# Fitting a helical minibinder to a deoxyribonucleotidase

A tyrosine, offering both a flat ring and a hydrogen-bonding hydroxyl, stands out on one patch of the 5'(3')-deoxyribonucleotidase from Cytophagales. It shares the site with helical phenylalanines and with loops bearing leucines and charged residues.

Target sequence: MRLLIDMDDVLADTGAKILDVFNQRNGLQLEKSFFEDKHFYEYIKGHNSYRDALYEPGFFRDIKVFPDAIDVVKELNEKFEVYIVSAATEFPLSLTEKMEWLDEHFPFISWRNRVFCGDKSIVHGDIMIDDHARNFENFSGRKILFHSMHNTQVQGYERVKSWREIRDLIGCAGKE

The starting minibinder, 63 residues long: GRSRRPRSRPEAEADLRAHLRRNGLSIETITKAEMYRVLDYLQEQGDHDMILALLFMYQAARQ

Structure prediction before any mutation:
Amino acid sequence: MRLLIDMDDVLADTGAKILDVFNQRNGLQLEKSFFEDKHFYEYIKGHNSYRDALYEPGFFRDIKVFPDAIDVVKELNEKFEVYIVSAATEFPLSLTEKMEWLDEHFPFISWRNRVFCGDKSIVHGDIMIDDHARNFENFSGRKILFHSMHNTQVQGYERVKSWREIRDLIGCAGKE
Amino acid sequence: GRSRRPRSRPEAEADLRAHLRRNGLSIETITKAEMYRVLDYLQEQGDHDMILALLFMYQAARQ
Repeated sequence: MRLLIDMDDVLADTGAKILDVFNQRNGLQLEKSFFEDKHFYEYIKGHNSYRDALYEPGFFRDIKVFPDAIDVVKELNEKFEVYIVSAATEFPLSLTEKMEWLDEHFPFISWRNRVFCGDKSIVHGDIMIDDHARNFENFSGRKILFHSMHNTQVQGYERVKSWREIRDLIGCAGKE
Repeated sequence: GRSRRPRSRPEAEADLRAHLRRNGLSIETITKAEMYRVLDYLQEQGDHDMILALLFMYQAARQ
């Protein structure tokens, strides 16, 4: 079975890095909990102080890995054919940085199993873990929504809030 | 619709205080629920200068 795993806001805590940039540039110290079940990006989307950072060298290279992601993905890679699928081509500098980031944190995922694209709908698999429901629209397999600040209102999908929940849901249950 | 020139932070803060006052609110005593309602209103208006001012002033008033 082929398992497709998103990168930003699934493996890499990109939302936290965006919030850090927004805070630094605006003299704020907001945490994710400030927004609670609100759309973080909806409050700041018209302000371009963080968007230009996505095009700058280094933005994607040092993003923190979500807790347990490395261990759980390693375990899932023994059960599934794992592919990392990232909509990365909008940010050309992200391509090299995301490869280096994966080499550092997920060295057990071969370069053959890393898909950098714009439109994820051309990638087929049996299970998709993603934080954007729009990526599920043409996917025929099992759809697992990874909880994030921007999808709190999305309903109708299996939802997980952590990599421990993914372990329990699809592979590594009962041995922790 | 109205085209808005970019406001300085002090200009946006003054406008925000005036807006809050017109609605019987003060940045020093506004509840988090009231602050979110003002944020939602400002977002509907597309007033990003005042959104930033509100976030800054709310945080500053509470340390």

All structures and binding outcomes here are computational estimates, and none has been measured.

Initially, binder helix 2 lies against that tyrosine, Y43, and against target F34, E36 and K38. Helix 3 covers target F22, L28, L30 and F34. Each candidate is made from, and compared with, the best design so far, called the template.

## The two contact helices

Problem: Binder D40 forms a salt bridge with target K38 and a hydrogen bond with Y43. Binder Q43 hydrogen-bonds to target E42 and rests on E42 and Y43, while binder R9 grazes target N26. What does R9H/D40K/Q43F do?

Solution: It is predicted to diminish binding greatly, and no reliable pose emerges. Placing lysine near target K38 may turn attraction into repulsion, and phenylalanine cannot keep the bond to E42, but the separate effects are unknown.

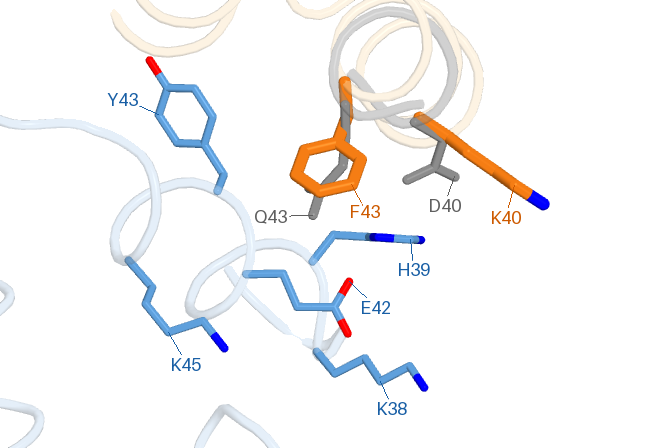
Q43F and D40K near target K38, E42 and Y43, with old side chains gray, new ones orange and target residues blue. Each close-up shows one of several predicted models, with close polar atoms joined by dashes; some don't hold up in repeat predictions, and the text doesn't count them.

Problem: Binder L39 rests on target Y43. Binder Q59 lies along target L28 and Q29, hydrogen-bonding to the Q29 backbone. How does L39V/Q59V fare?

Solution: It is far inferior by the score and cannot be placed with confidence. Valine is shorter than either original residue and less comfortable in a helix, so either mutation could contribute.

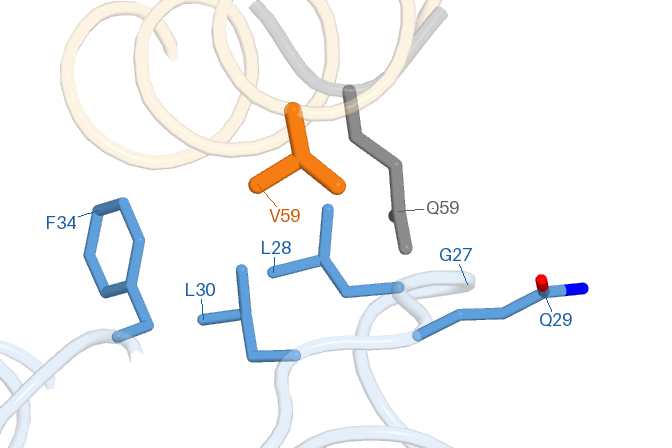
Q59V beside target L28, Q29 and L30.

Problem: Binder M35 touches target F34, and binder L39 touches target Y43. What follows from M35S/L39V?

Solution: The pair is expected to reduce affinity. Binder V39 still reaches Y43, but S35 only brushes target F40. The binder shifts, gaining contacts with target D37 and E31, while its Y36 loses a hydrogen bond to the F34 backbone and its L55 leaves L28. Smaller side chains may brace helix 2 less well against the target's rings.

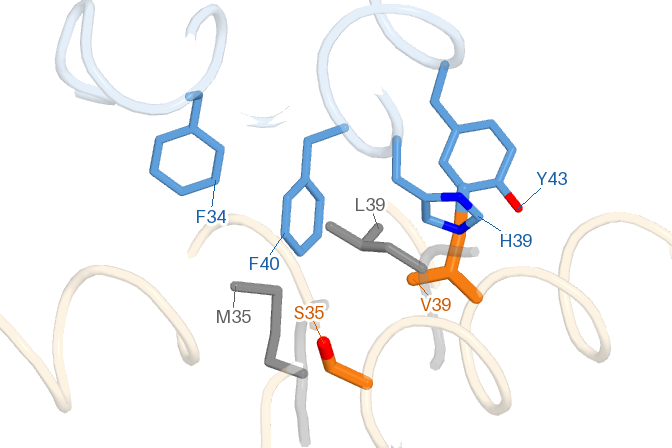
M35S and L39V near target F34, F40 and Y43.

Problem: On helix 3, binder H48 contacts target G46. What is the effect of H48Y?

Solution: It is predicted to boost binding and becomes the template. Y48 spreads across target Y43, K45 and G46, and binder I51 now meets Y43 too. The larger ring probably covers surface that histidine cannot reach.

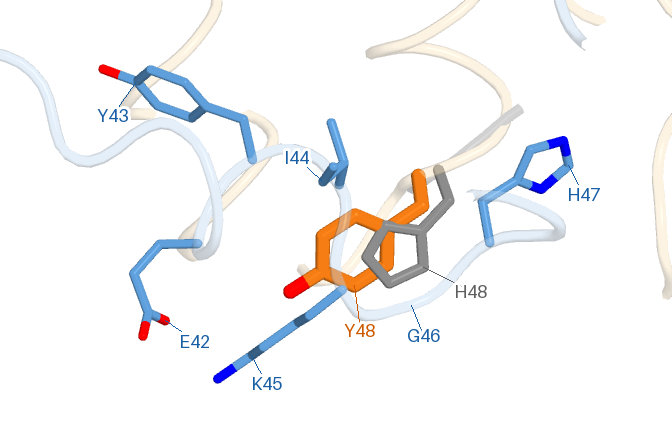
H48Y beside target Y43, K45 and G46.

## The phenylalanine patch and its neighboring loop

Problem: Binder Y36 hydrogen-bonds to the target F34 backbone and leans on K38. Binder L52 contacts target F22 and N26, and binder L55 sits among target F22, L28, L30 and F34. What happens with Y36F/L52V/L55Y?

Solution: Predicted binding falls sharply, with no dependable pose. A bulky, polar-tipped tyrosine may not fit the nonpolar hollow around binder position 55, though this candidate alone cannot establish that.

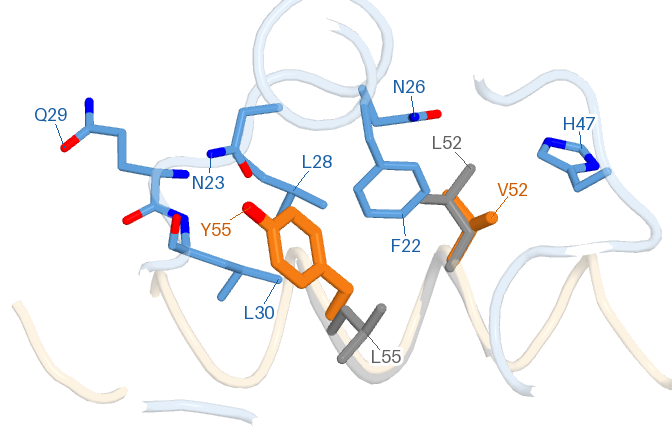
L55Y and L52V, laid onto the template's pose, near target F22, N26, L28 and L30.

Problem: With binder Y36 again on target F34 and K38, and binder L52 on target F22 and N26, what does Y36F/L52V alone do?

Solution: It is superior by the score, and both mutations pass into the template. Binder F36 gives up the hydrogen bond but nestles among target F34, F35, K38 and Y43. Binder V52 touches target F22, N26 and H47, and binder K32 gains a bond to the F34 backbone. Removing the hydroxyl may let the ring settle among the aromatics. The previous candidate differs only by L55Y, which identifies that mutation as the damaging one.

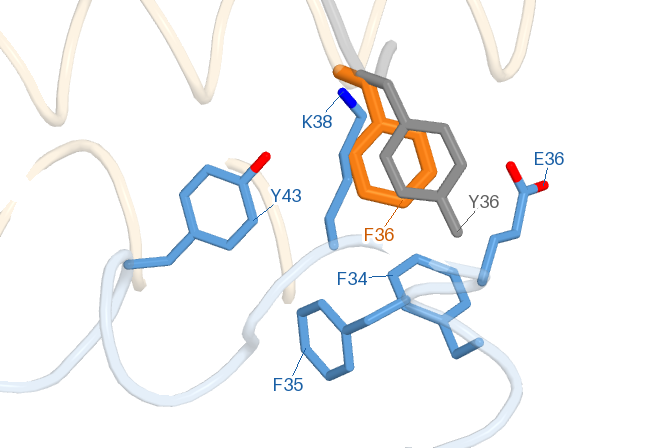
Y36F among target F34, F35, K38 and Y43.

Problem: Binder Q43 and I51 both touch target Y43, and binder F56 covers target G27 and L28. How does Q43A/I51V/F56V compare?

Solution: It is expected to enhance affinity, and all three mutations are carried forward. A43 and V51 still contact target Y43, and V56 keeps target L28. No new contact explains the gain. Smaller side chains may let the helices seat more easily, but none can be credited alone.

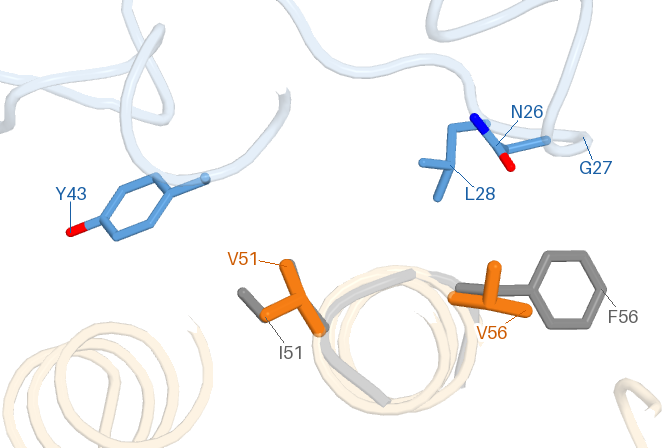
F56V and I51V near target G27, L28 and Y43.

Problem: Binder Q59 still lies against target L28 and Q29 and bonds to the Q29 backbone. What does Q59W bring?

Solution: This candidate is far inferior by the score, and its placement is uncertain. The rigid indole is plausibly too large to lie against this loop.

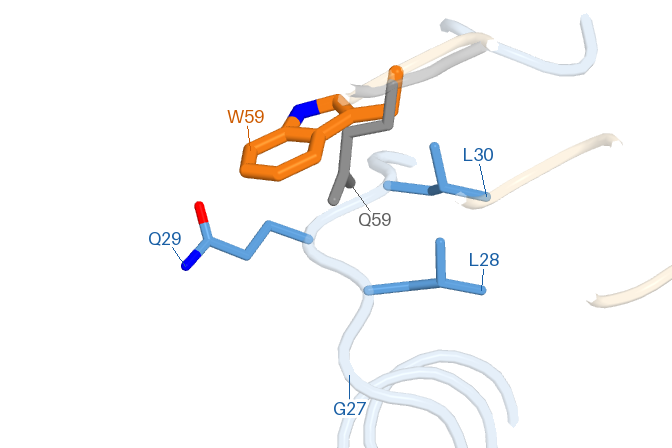
Q59W, laid onto the template's pose, beside target L28, Q29 and L30.

Problem: Binder M35 contacts target F34; binder F36 contacts target F34, F35, K38 and Y43; and binder L55 contacts target F22, L28, L30 and F34. What comes of M35A/F36Y/L55F?

Solution: It is expected to reduce affinity greatly. A35 has no lasting contact, and Y36 hydrogen-bonds to target D37 and the F34 backbone. F55 adds target F35 and Y43 to its neighbors, yet binder V52 leaves F22 and binder K32 loses its salt bridge with target E36. The larger ring may prop the surfaces apart, although the other mutations could share the blame.

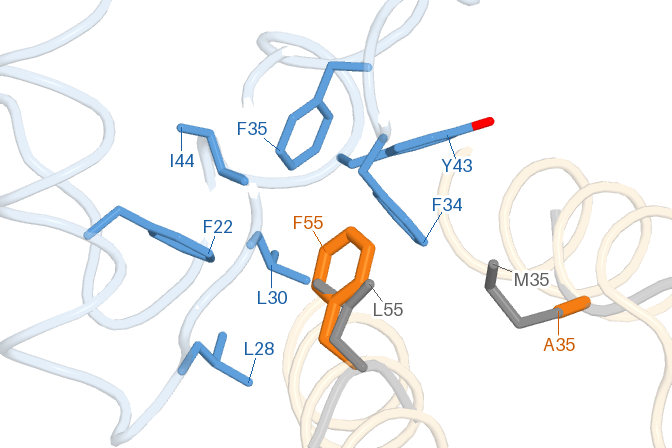
L55F and M35A near target F22, L28, L30, F34 and F35.

Problem: Binder M35 rests on target F34, and binder V56 on target L28. How does M35D/V56Y perform?

Solution: It is predicted to diminish binding severely. Y56 keeps target L28, but D35 finds no stable partner. The pose moves, and binder K32 lets go of target F34 and E36. A carboxylate seems a poor cover for a phenyl ring. Serine, alanine and aspartate at binder position 35 all lose the F34 contact, though none is tested alone.

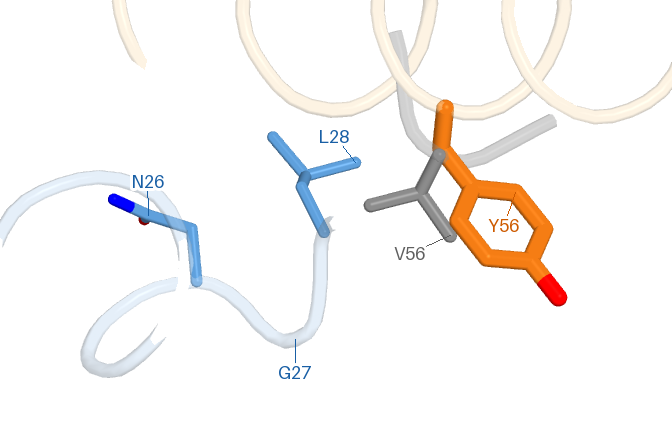
V56Y beside target N26, G27 and L28.

Problem: Binder F36 sits among target F34, F35, K38 and Y43. What does F36Y do by itself?

Solution: The result is inferior by the score. Tyrosine bonds to the target F34 backbone and keeps K38, but no longer packs against the three aromatic residues. Satisfying the hydroxyl apparently draws the ring out of a more valuable position.

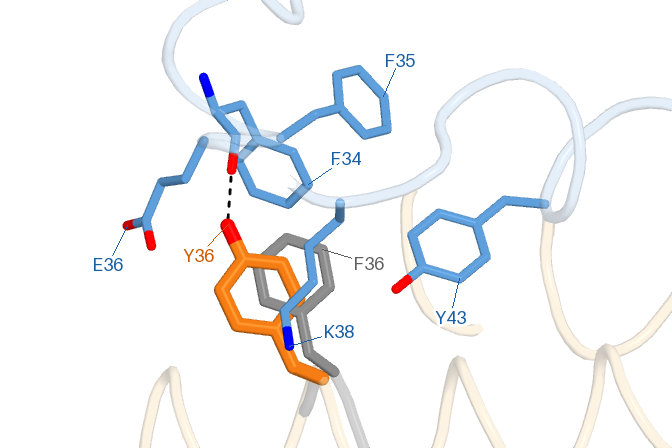
F36Y among target F34, F35, K38 and Y43.

## Around target Y43 and across the site

Problem: Binder F36 occupies that same aromatic cluster, and binder L39 lies on target Y43. What is the outcome of F36W/L39H?

Solution: Expected affinity drops steeply. W36 contacts target F34, F35 and H39 but not Y43, and the binder's new histidine only skims target H39. Binder D40 and Y48 also lose Y43. Added bulk, added polarity or both seem to pry the binder off this tyrosine.

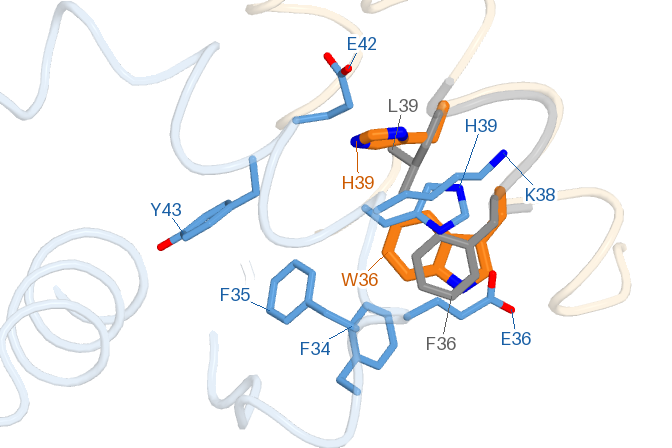
F36W and L39H near target F34, F35, H39 and Y43.

Problem: Binder L39 touches target Y43, binder Y48 spans target Y43, K45 and G46, and binder Q59 holds target L28 and Q29. What about L39A/Y48L/Q59R?

Solution: By the score, it is far inferior. A39 still meets target Y43, but L48 contacts target H47 instead of its former partners. R59 merely brushes the loop, without the backbone bond, and binder L55 loses target L30. The cost may be spread over both ends of helix 3.

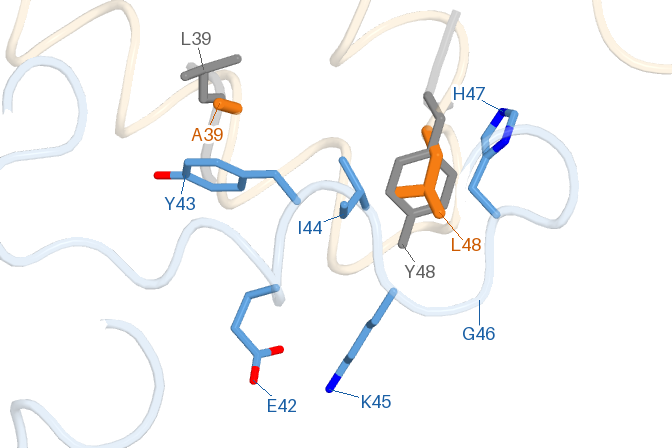
Y48L and L39A near target Y43, K45, G46 and H47.

Problem: In this template, binder D40 hydrogen-bonds to target Y43. What does D40L do?

Solution: This single mutation is predicted to diminish binding greatly, leaving no trustworthy pose. Leucine is similar in size to aspartate but cannot accept that bond, so the site probably needs a polar partner here. The earlier candidate containing D40K fits this reading.

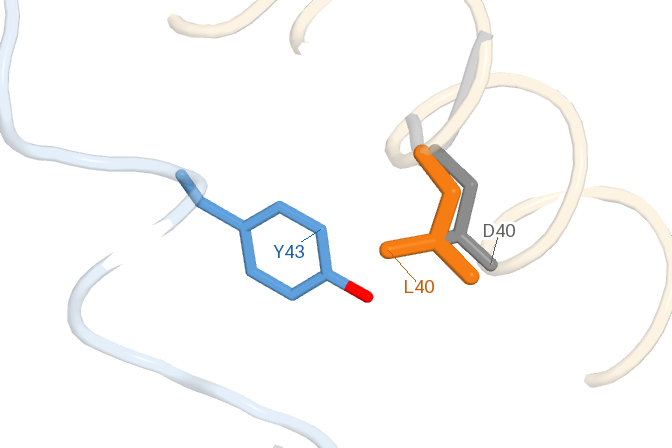
D40L, laid onto the template's pose, beside target Y43.

Problem: Binder V56 touches target L28, while binder Q59 contacts target L28 and Q29 and bonds to the Q29 backbone. How does V56A/Q59A fare?

Solution: It is about level by the score, and the template stays. A56 only grazes target L28, and A59 target L30. The backbone bond thus appears dispensable, at least in this pairing. Any harm from valine, tryptophan or arginine at binder position 59 more likely reflects shape or charge.

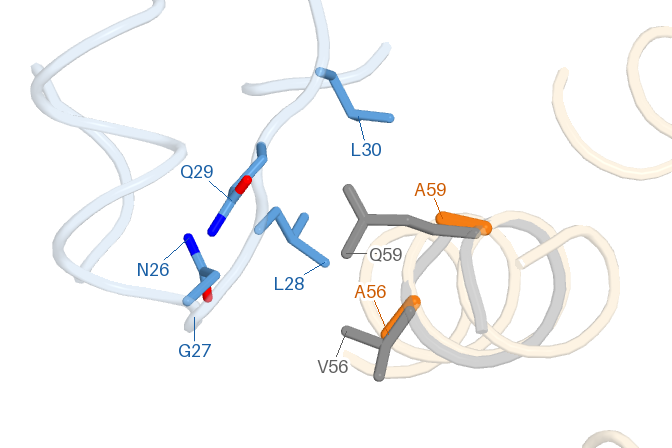
V56A and Q59A beside target L28, Q29 and L30.

Problem: Binder R9, on helix 1, lightly brushes target N26, and binder F36 contacts target F34, F35, K38 and Y43. What results from R9Q/F36Y?

Solution: It is expected to reduce affinity. Q9 makes no persistent contact, and Y36 again trades aromatic packing for the bond to the target F34 backbone. The resemblance to F36Y alone suggests that binder position 9 matters little.

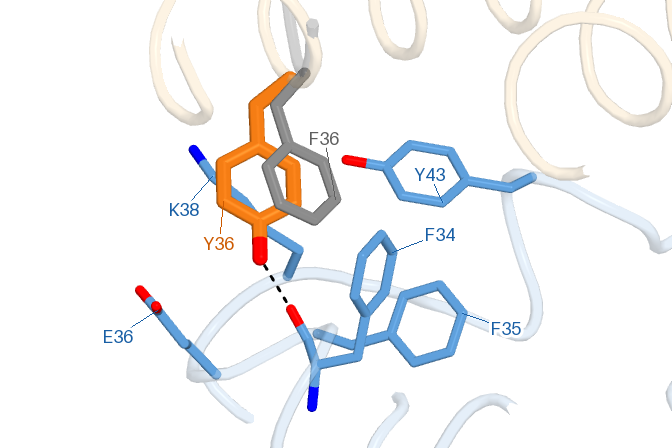
F36Y beside target F34, F35, K38 and Y43.

## The whole interface

The best design carries Y36F/Q43A/H48Y/I51V/L52V/F56V. It is far superior to the start by the score, and its interface is predicted with confidence.

Its sequence: GRSRRPRSRPEAEADLRAHLRRNGLSIETITKAEMFRVLDYLAEQGDYDMVVALLVMYQAARQ

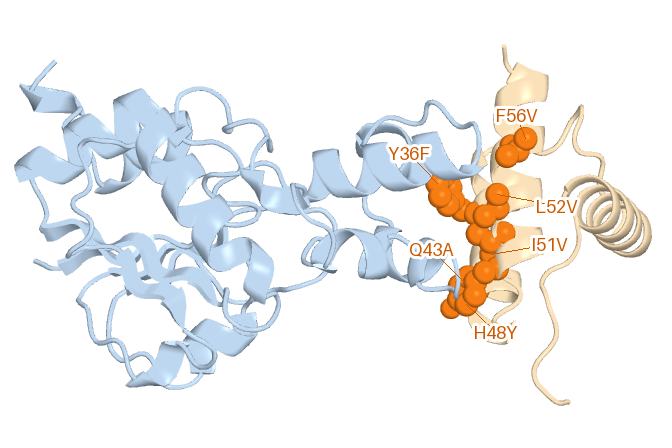
The final complex, with the target pale blue, the binder pale orange and side chains that differ from the start as orange spheres.

The predictions favor a closely fitted nonpolar core. Binder position 36 prefers phenylalanine to tyrosine against target F34, F35 and Y43, and position 55 suits leucine among target F22, L28, L30 and F34. Binder M35 and Y58 also cover F34, while binder K32 bonds to its backbone and pairs with target E36.

Around target Y43, the favored binder residues are a hydrogen-bonding aspartate at 40, a tyrosine at 48 and a leucine at 39. Small side chains serve at 43, 51, 52 and 56, although these are tested only in groups. Position 59 accepts glutamine, or alanine alongside V56A.

The predictions argue most clearly against tyrosine at binder positions 36 and 55, leucine at 40 and tryptophan at 59. Less directly, they discourage small or polar replacements at 35 and 39, tryptophan at 36 and phenylalanine at 55.